# Helices on a lysozyme-inhibitor fold: testing an interface mutation by mutation

The most distinctive residue at this site is a tryptophan. It sits on a strand of the target, offering a broad aromatic surface, with acidic residues, an arginine and a greasy leucine elsewhere on the same face. The target is a C-type lysozyme inhibitor domain-containing protein from Cyanophyceae, and the binder is a 75-residue helical minibinder.

Target sequence: MRKSIIKKILPAFLFSAILPMTLIQESASAGEAFCVIKGAYNEILFRDQCIFEQFGGNGSFSIWAKSGLIANRESISVYIVQPGIAEVRGLTTAGINSRWGEAKRSNSDRACWVGEDFTICAY

Starting binder sequence: QSLAGLSPSERREFRRFARRFRRLAKELLRKIERGDEKAIPVFLVTLRFLRRYSPRAAAEVLAEYFRIQDAQARQ

Co-folded model of the target and the binder:
Amino acid sequence: MRKSIIKKILPAFLFSAILPMTLIQESASAGEAFCVIKGAYNEILFRDQCIFEQFGGNGSFSIWAKSGLIANRESISVYIVQPGIAEVRGLTTAGINSRWGEAKRSNSDRACWVGEDFTICAY
Amino acid sequence: QSLAGLSPSERREFRRFARRFRRLAKELLRKIERGDEKAIPVFLVTLRFLRRYSPRAAAEVLAEYFRIQDAQARQ
Repeated sequence: MRKSIIKKILPAFLFSAILPMTLIQESASAGEAFCVIKGAYNEILFRDQCIFEQFGGNGSFSIWAKSGLIANRESISVYIVQPGIAEVRGLTTAGINSRWGEAKRSNSDRACWVGEDFTICAY
Repeated sequence: QSLAGLSPSERREFRRFARRFRRLAKELLRKIERGDEKAIPVFLVTLRFLRRYSPRAAAEVLAEYFRIQDAQARQ
């Protein structure tokens, strides 16, 4: 936690002050993010920078690794079906929807979507 | 460092490639919708290239791919 933040924020940028740019970055959050994906036993399936892109105009989004696979999928898509509830799809390397199922947005960490046997966070 | 670190001419090349890959992806989706399953591997390769140049366009065509796939599963 501390090491990741320090690596992204060089000392020179700290002197520029922590501006309210975080609100601007959140609204323009398309592009690079940091993704954590956990499996059924809370094991880490992916923890790295990722590409985060919204679609559908309702907060739905797709994520993929900057290179290679993300949790053994070409991409993972979180389809918002109603506030705080999503259907999650994993595109396989063969082009099959590996239907991960329903996920609910976590109240303890609003960056995370929790399903029966997975958790997806994009920071 | 994607588009933010590119020169104006490099940004123009990125946009040109994005338009070409998006067009190809849409043509492949039409073939897939008509039942041409051999277009799927080509679409996946095209999608990988498209996401490098325009992640937004890649997310949009992927969403369409899933809609087509869902429709075909109901037939």

The structures and the binding outcomes are all computed, the latter from a model's own judgement of the interface, and nothing here is measured. Whether any of these designs really binds is unknown.

That tryptophan is the target's W64. In the starting model, the binder's R51, P55, A58 and A59 pack against it. Nearby, the binder's L44, L62, Y65 and F66 gather on the target's L91. Charge pairs surround these contacts: binder R48 and R51 with target E74, binder R56 with target E53, and binder D70 with target R89 and R99.

Each round mutates the best design so far, and its mutations are carried forward only if the prediction improves.

## Round 1: L44I and R48D

L44, on the binder's helix 2, packs on the target's L91, A94 and G95. One turn along, R48 forms a salt bridge with E74. Would L44I with R48D strengthen the binder's predicted grip on the target?

Result: No, predicted binding stays roughly where it was, and the best design so far is unchanged. I44 still packs on L91 and G95, and now on E74, while D48 places a negative charge near E74's own. The pose shifts, and R51 trades its E74 contacts for hydrogen bonds to the backbone of A65 and G68, which may offset the repulsion.

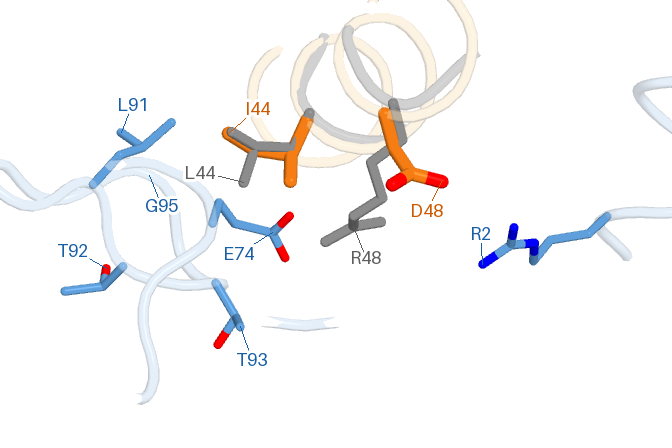
Close-up of L44I and R48D, with the old side chains gray, the new ones orange, and the target's R2, E74, L91, T92, T93 and G95 blue. These views use one predicted model apiece and draw its polar contacts as dashes; a bond that most other predictions lack is treated as absent in the text.

## Round 2: P55E and L62W

Both positions lie on the binder's helix 3. P55 packs on the target's I51, E53 and W64, and L62 packs on L91. Compared with the best design so far, does the P55E and L62W version improve predicted binding?

Result: No, predicted binding declines sharply, and the mutations are dropped. The model finds no pose it can trust, so there are no new contacts to read. E55 would bring a negative charge close to the target's E53, a likely source of repulsion, though the pair can't be separated.

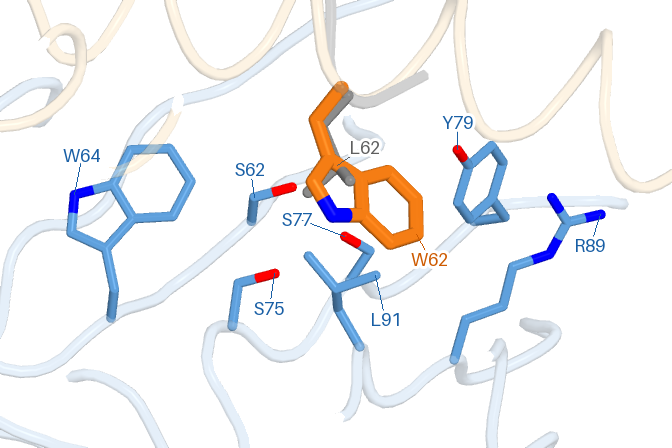
Close-up of L62W, laid onto the earlier design's pose, with the target's S62, W64, S75, S77, Y79, R89 and L91.

## Round 3: Q1Y and F66L

Q1, in the loop at the start of the binder, has no lasting contact with the target. F66, on helix 3, packs on Y79, R89, L91 and N97. Would Q1Y with F66L damage the predicted interface?

Result: Yes, binding likely suffers badly, so F66 and Q1 stay. Y1 still finds nothing steady to touch. L66 keeps only N97, and the pose shifts. Leucine lacks phenylalanine's aromatic ring, which may be why so much of that contact disappears.

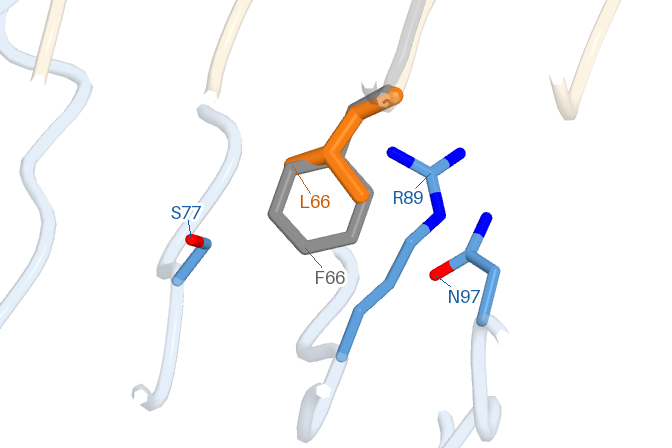
Close-up of F66L, with the old binder laid onto the new pose and the target's S77, R89 and N97.

## Round 4: R48K and L62W

R48 pairs with the target's E74, and L62 packs on L91. Lysine keeps the positive charge at 48, while tryptophan returns at 62 with a different partner. Would this version bind the target any differently from the best design so far, as predicted?

Result: Yes, much more weakly in the prediction, and nothing is carried forward. Again there is no dependable pose. Tryptophan is much larger than leucine and may not fit at 62, but the R48K change comes with it, so the blame stays shared.

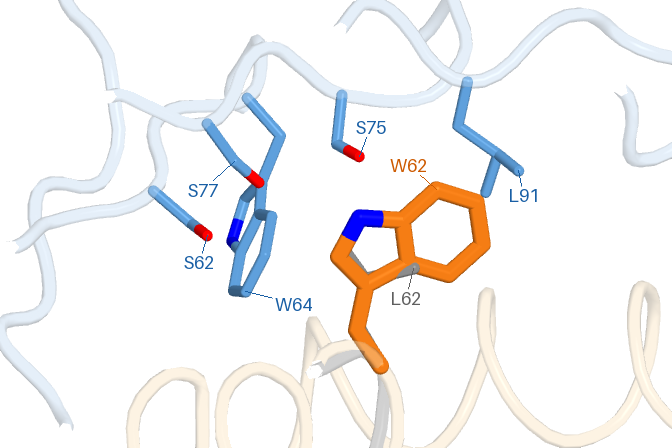
Close-up of L62W, laid onto the earlier design's pose, with the target's S62, W64, S75, S77 and L91.

## Round 5: L62K and Y65E

L62 rests on the target's L91. Y65 packs on L91 and G95, and its side chain hydrogen-bonds to the backbone of G95. Would L62K with Y65E strengthen the binder's predicted grip?

Result: No, it greatly weakens the predicted grip, and both original residues remain. The model no longer settles on a credible arrangement. The likely problem is that the two mutations put charged side chains where greasy and aromatic ones had met L91.

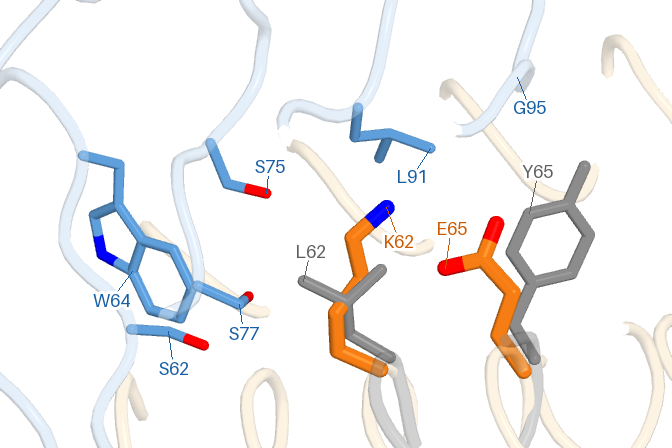
Close-up of L62K and Y65E, laid onto the earlier design's pose, with the target's S62, W64, S75, S77, L91 and G95.

## Round 6: R56I and D70E

Two charged residues of helix 3 change here. R56 forms a salt bridge with the target's E53, and D70 forms salt bridges with both R89 and R99. Compared with the best design so far, does the R56I and D70E version improve predicted binding?

Result: No, predicted binding declines, and the best design so far stands. I56 only grazes E53 and Q54. E70 keeps its link to R99 but loses R89. Glutamate has aspartate's charge on a longer side chain, so the change in length may matter here.

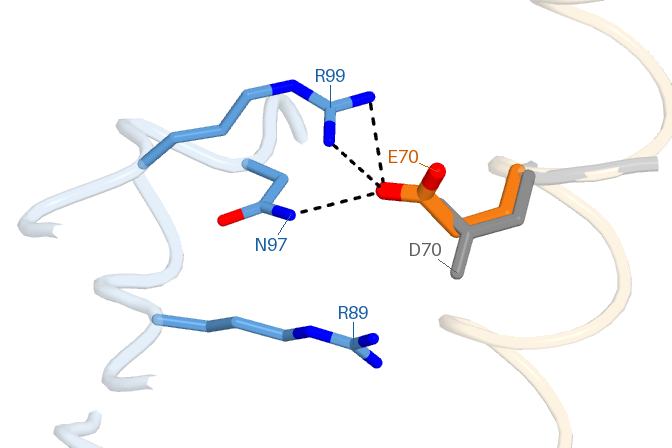
Close-up of D70E, with the target's R89, N97 and R99.

## Round 7: R48H and P55A

R48 holds its salt bridge with E74, and P55 packs on I51, E53 and W64. Would R48H with P55A damage the predicted interface?

Result: Yes, binding likely suffers, and the pair is set aside. H48 has no steady partner on the target, and A55 touches only E53. The pose shifts, and the binder's R51 loses both its salt bridge and its backbone hydrogen bond at E74. Alanine's smaller side chain probably offers less surface to I51 and W64.

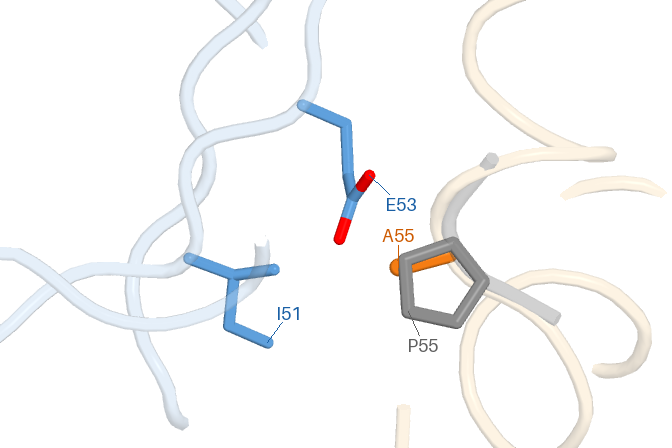
Close-up of P55A, with the old binder laid onto the new pose and the target's I51 and E53.

## Round 8: R56L and A59Y

R56 pairs with the target's E53. A59, a small residue on the same helix, packs on F55 and W64. Would R56L with A59Y leave the binder binding any differently, as predicted?

Result: Yes, much more weakly in the prediction, so neither mutation is kept. No reliable pose emerges. Tyrosine is far bulkier than alanine, and may crowd a place where the binder sits close to two aromatic residues of the target.

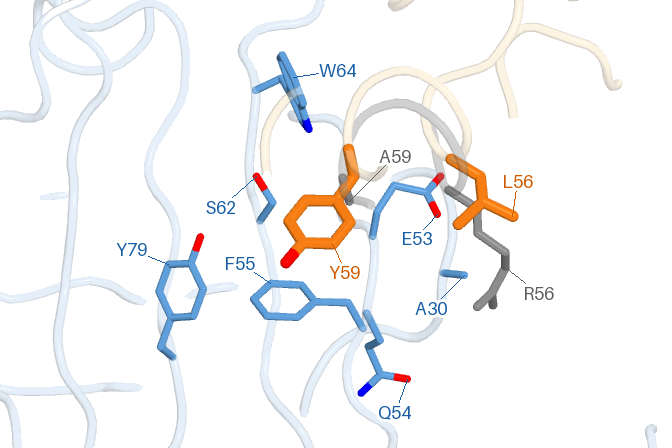
Close-up of A59Y and R56L, with the target's A30, E53, Q54, F55, S62, W64 and Y79.

## Round 9: A63I and Y65W

A63 packs on the target's F55. Y65 covers L91 and G95 and hydrogen-bonds to the G95 backbone. Would A63I with Y65W strengthen the binder's predicted grip?

Result: No, the predicted grip becomes far weaker, and the best design so far is unchanged. The model offers no pose to rely on. Both new side chains are larger than the ones they replace, so crowding is a reasonable guess, with no way to tell which matters more.

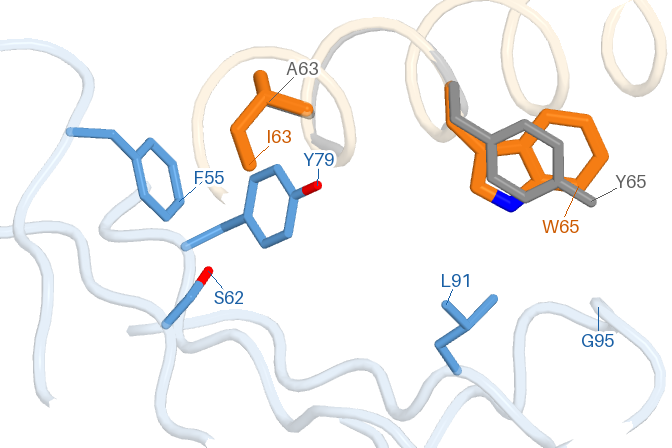
Close-up of Y65W and A63I, with the target's F55, S62, Y79, L91 and G95.

## Round 10: P55R and D70R

P55 packs on I51, E53 and W64, while D70 pairs with the target's two arginines, R89 and R99. Compared with the best design so far, does the P55R and D70R version improve predicted binding?

Result: No, predicted binding falls steeply, and both mutations are discarded. The new contacts can't be read from a pose this uncertain. R70 would set a positive charge against R89 and R99, so repulsion probably contributes.

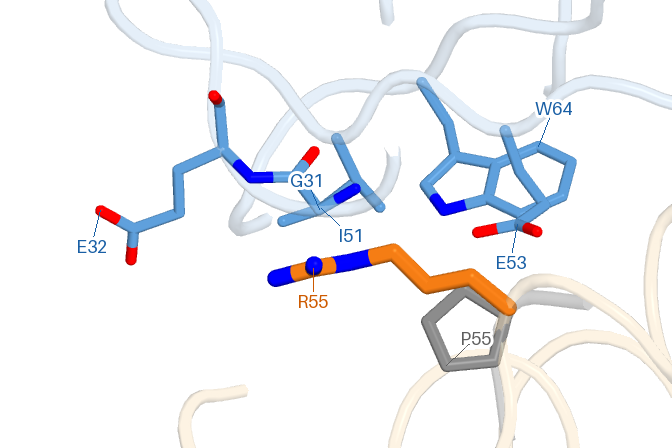
Close-up of P55R, laid onto the earlier design's pose, with the target's G31, E32, I51, E53 and W64.

## Round 11: P55R and F66N

P55R is tried again, now beside a change at F66, the aromatic residue that packs on Y79, R89, L91 and N97. Would P55R with F66N damage the predicted interface?

Result: Yes, binding likely suffers severely, and P55 and F66 are retained. Once more the model can't place the binder with any certainty. Asparagine is smaller and polar, a poor substitute for a ring that packs against L91 and Y79, though P55R may do harm too.

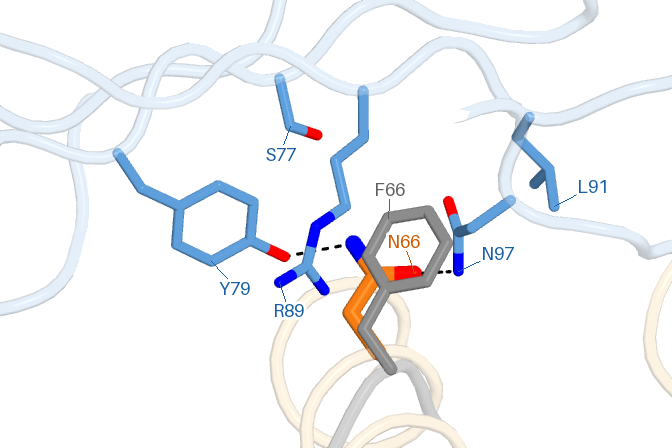
Close-up of F66N, with the target's S77, Y79, R89, L91 and N97.

## Round 12: A63G and D70F

A63 packs on the target's F55, and D70 holds R89 and R99 through salt bridges. Would A63G with D70F leave the binder binding any differently, as predicted?

Result: Yes, much more weakly in the prediction, and the best design so far carries on as it was. The predicted placement isn't trustworthy. Phenylalanine has no charge with which to replace aspartate's salt bridges, while glycine removes the small side chain that met F55.

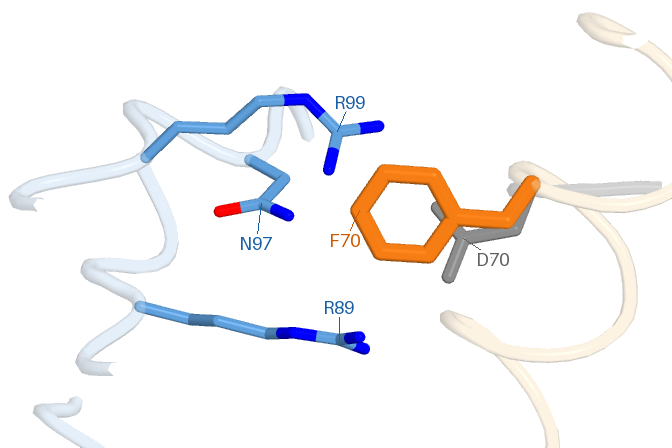
Close-up of D70F, laid onto the earlier design's pose, with the target's R89, N97 and R99.

## Round 13: R51E and D70E

R51, on helix 2, packs on W64 and reaches E74 through a salt bridge and a hydrogen bond to its backbone. D70 pairs with R89 and R99. Would R51E with D70E strengthen the binder's predicted grip?

Result: No, it weakens the predicted grip, and the mutations go no further. E51 still packs on W64 but loses E74, and E70 again reaches only R99. The pose shifts. A negative charge at 51 can't pair with acidic E74, which probably counts against it.

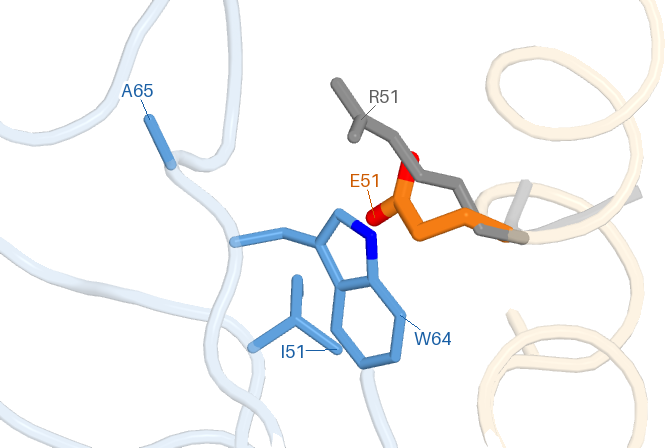
Close-up of R51E, with the old binder laid onto the new pose and the target's I51, W64 and A65.

## Round 14: L47E and R48Y

L47, on helix 2, only grazes the target's L91, whereas its neighbor R48 forms the salt bridge with E74. Compared with the best design so far, does the L47E and R48Y version improve predicted binding?

Result: No, predicted binding drops a long way, and both residues revert. The pose is too doubtful to describe. Together the mutations remove a positive charge and add a negative one near E74, which is likely unfavorable.

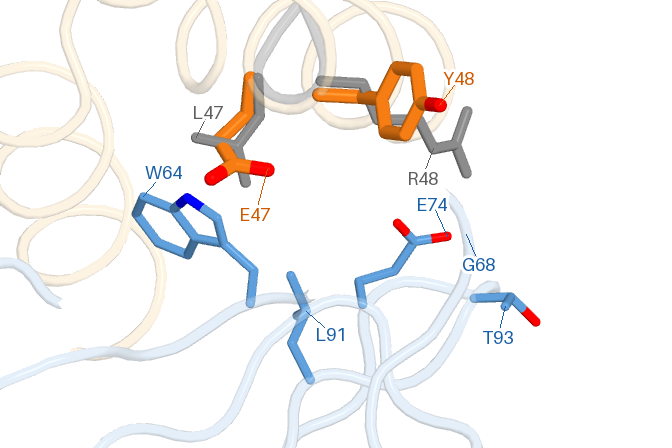
Close-up of R48Y and L47E, laid onto the earlier design's pose, with the target's W64, G68, E74, L91 and T93.

## Round 15: R56V and L62M

R56 pairs with E53, and L62 packs on L91. Methionine is a mild, still greasy replacement at 62, while valine removes the charge at 56. Would R56V with L62M damage the predicted interface?

Result: Yes, binding likely suffers heavily, and neither is carried forward. The model loses confidence in where the binder sits. Since methionine stays greasy, polarity can't explain a problem at 62, and the contacts don't show which mutation is responsible.

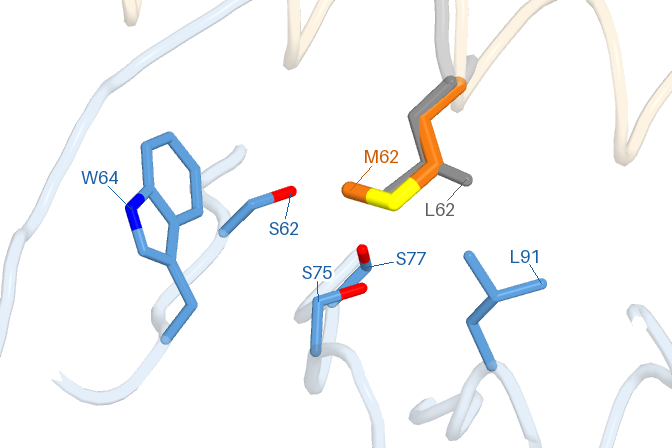
Close-up of L62M, with the target's S62, W64, S75, S77 and L91.

## Round 16: F14Y and R56H

F14, on helix 1, has no steady contact with the target. R56 still has its salt bridge with E53. Would F14Y with R56H leave the binder binding any differently, as predicted?

Result: Yes, more strongly in the prediction, and both mutations join the best design so far. The contacts don't explain why. Y14 touches nothing steadily, H56 merely brushes E53 and Q54, and R51 loses its salt bridge and hydrogen bond at E74.

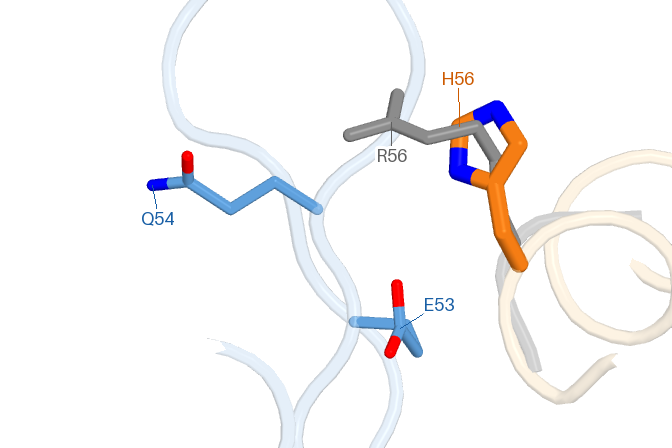
Close-up of R56H, with the old binder laid onto the new pose and the target's E53 and Q54.

## Round 17: L44E and L62V

The design now carries Y14 and H56. Its L44 packs on L91, A94 and G95, and its L62 on L91. Would L44E with L62V strengthen the binder's predicted grip?

Result: No, the predicted grip weakens drastically, and the round 16 design remains the best so far. No firm pose comes back. Glutamate's charge is probably a poor match for the greasy patch around L91, where isoleucine was tolerated in round 1, but L62V may share the fault.

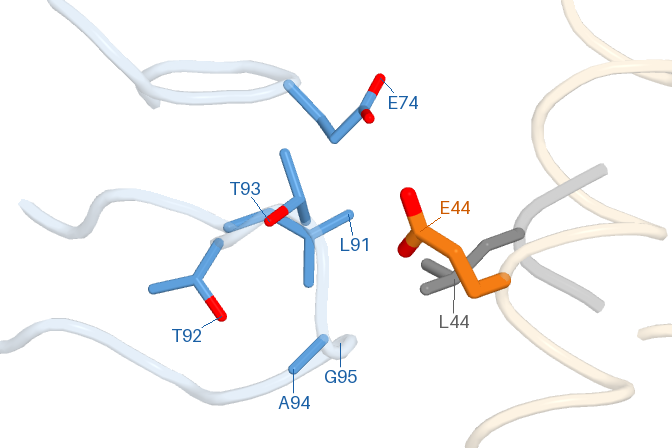
Close-up of L44E, with the target's E74, L91, T92, T93, A94 and G95.

## Round 18: R51L and R52E

With its E74 contacts gone since round 16, R51 now only packs on W64. Its neighbor R52 has no steady contact. Compared with the best design so far, does the R51L and R52E version improve predicted binding?

Result: Yes, predicted binding improves, and both mutations are carried forward. The binder's L51 packs on the target's I51 as well as W64, while E52 still touches nothing steadily. The pose shifts, and A59 gains contact with F55. A greasy side chain likely suits I51 and W64, though R52E could also contribute.

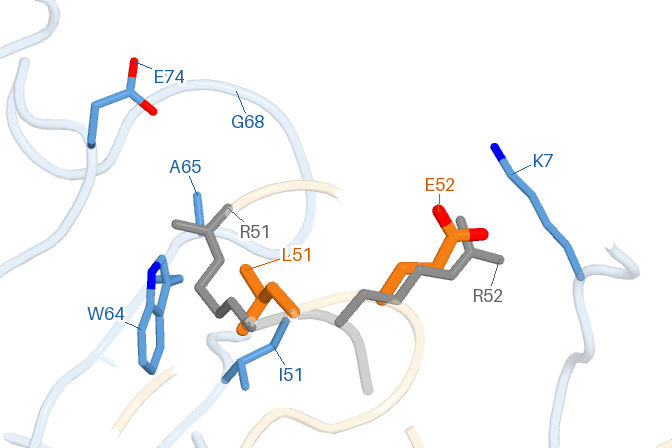
Close-up of R51L and R52E, with the target's K7, I51, W64, A65, G68 and E74.

## Round 19: F17L and H56R

F17, on helix 1, has no steady contact with the target. H56 barely meets E53 and Q54, and this mutation returns it to the original arginine. Would F17L with H56R damage the predicted interface?

Result: No, it likely benefits binding, and both mutations are kept. The visible contacts again give no clear reason. L17 touches nothing steadily, R56 only skims E53 without regaining its salt bridge, and A59 loses F55 as the pose shifts.

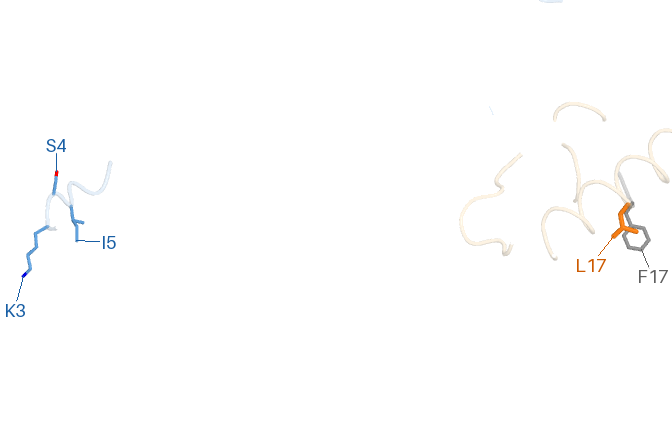
Close-up of F17L, with the target's K3, S4 and I5.

## The final design

The round 19 design is the best overall, and it is predicted to bind far better than the start. It differs by four mutations: F14Y, F17L, R51L and R52E. Position 56 is arginine once more.

Final binder sequence: QSLAGLSPSERREYRRLARRFRRLAKELLRKIERGDEKAIPVFLVTLRFLLEYSPRAAAEVLAEYFRIQDAQARQ

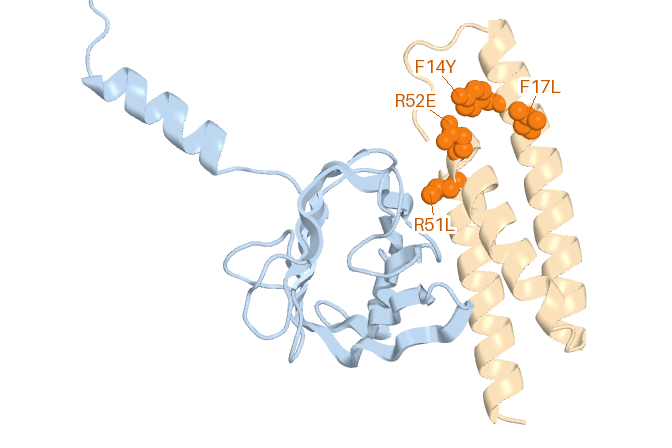
The whole final complex, with the target pale blue, the binder pale orange, and the side chains that differ from the start shown as orange spheres.

## What this target wants from a binder

The predictions favor a greasy and aromatic core with a few well-placed charges. Around the target's L91, the final binder uses L44, Y65 and F66. Position 44 seems to accept leucine or isoleucine, while glutamate appears in a far weaker design. At 65 and 66, every replacement tried accompanies a large predicted loss, so tyrosine and phenylalanine are the safer choices.

Near W64 and I51, a greasy residue at 51 looks better than an acidic one, and P55 is best kept: alanine, glutamate and arginine all appear in weaker designs. Small alanines at 59 and 63 look sensible beside F55, since bulkier residues there, and glycine at 63, coincide with large losses. L62 also merits caution. Every change there goes badly, but always with a partner, and the final model shows no notable contact for it.

For charge, the predictions favor an aspartate at 70 facing R89, and avoiding a positive or greasy residue there. Arginine at 48 pairs with E74 in the final model, yet aspartate gave an even result in round 1, so that preference is weaker. The salt bridge from 56 to E53 seems dispensable. Finally, the helix 1 mutations came with gains that their contacts can't explain, and each arrived with a partner, so they are worth testing singly before anyone treats them as rules.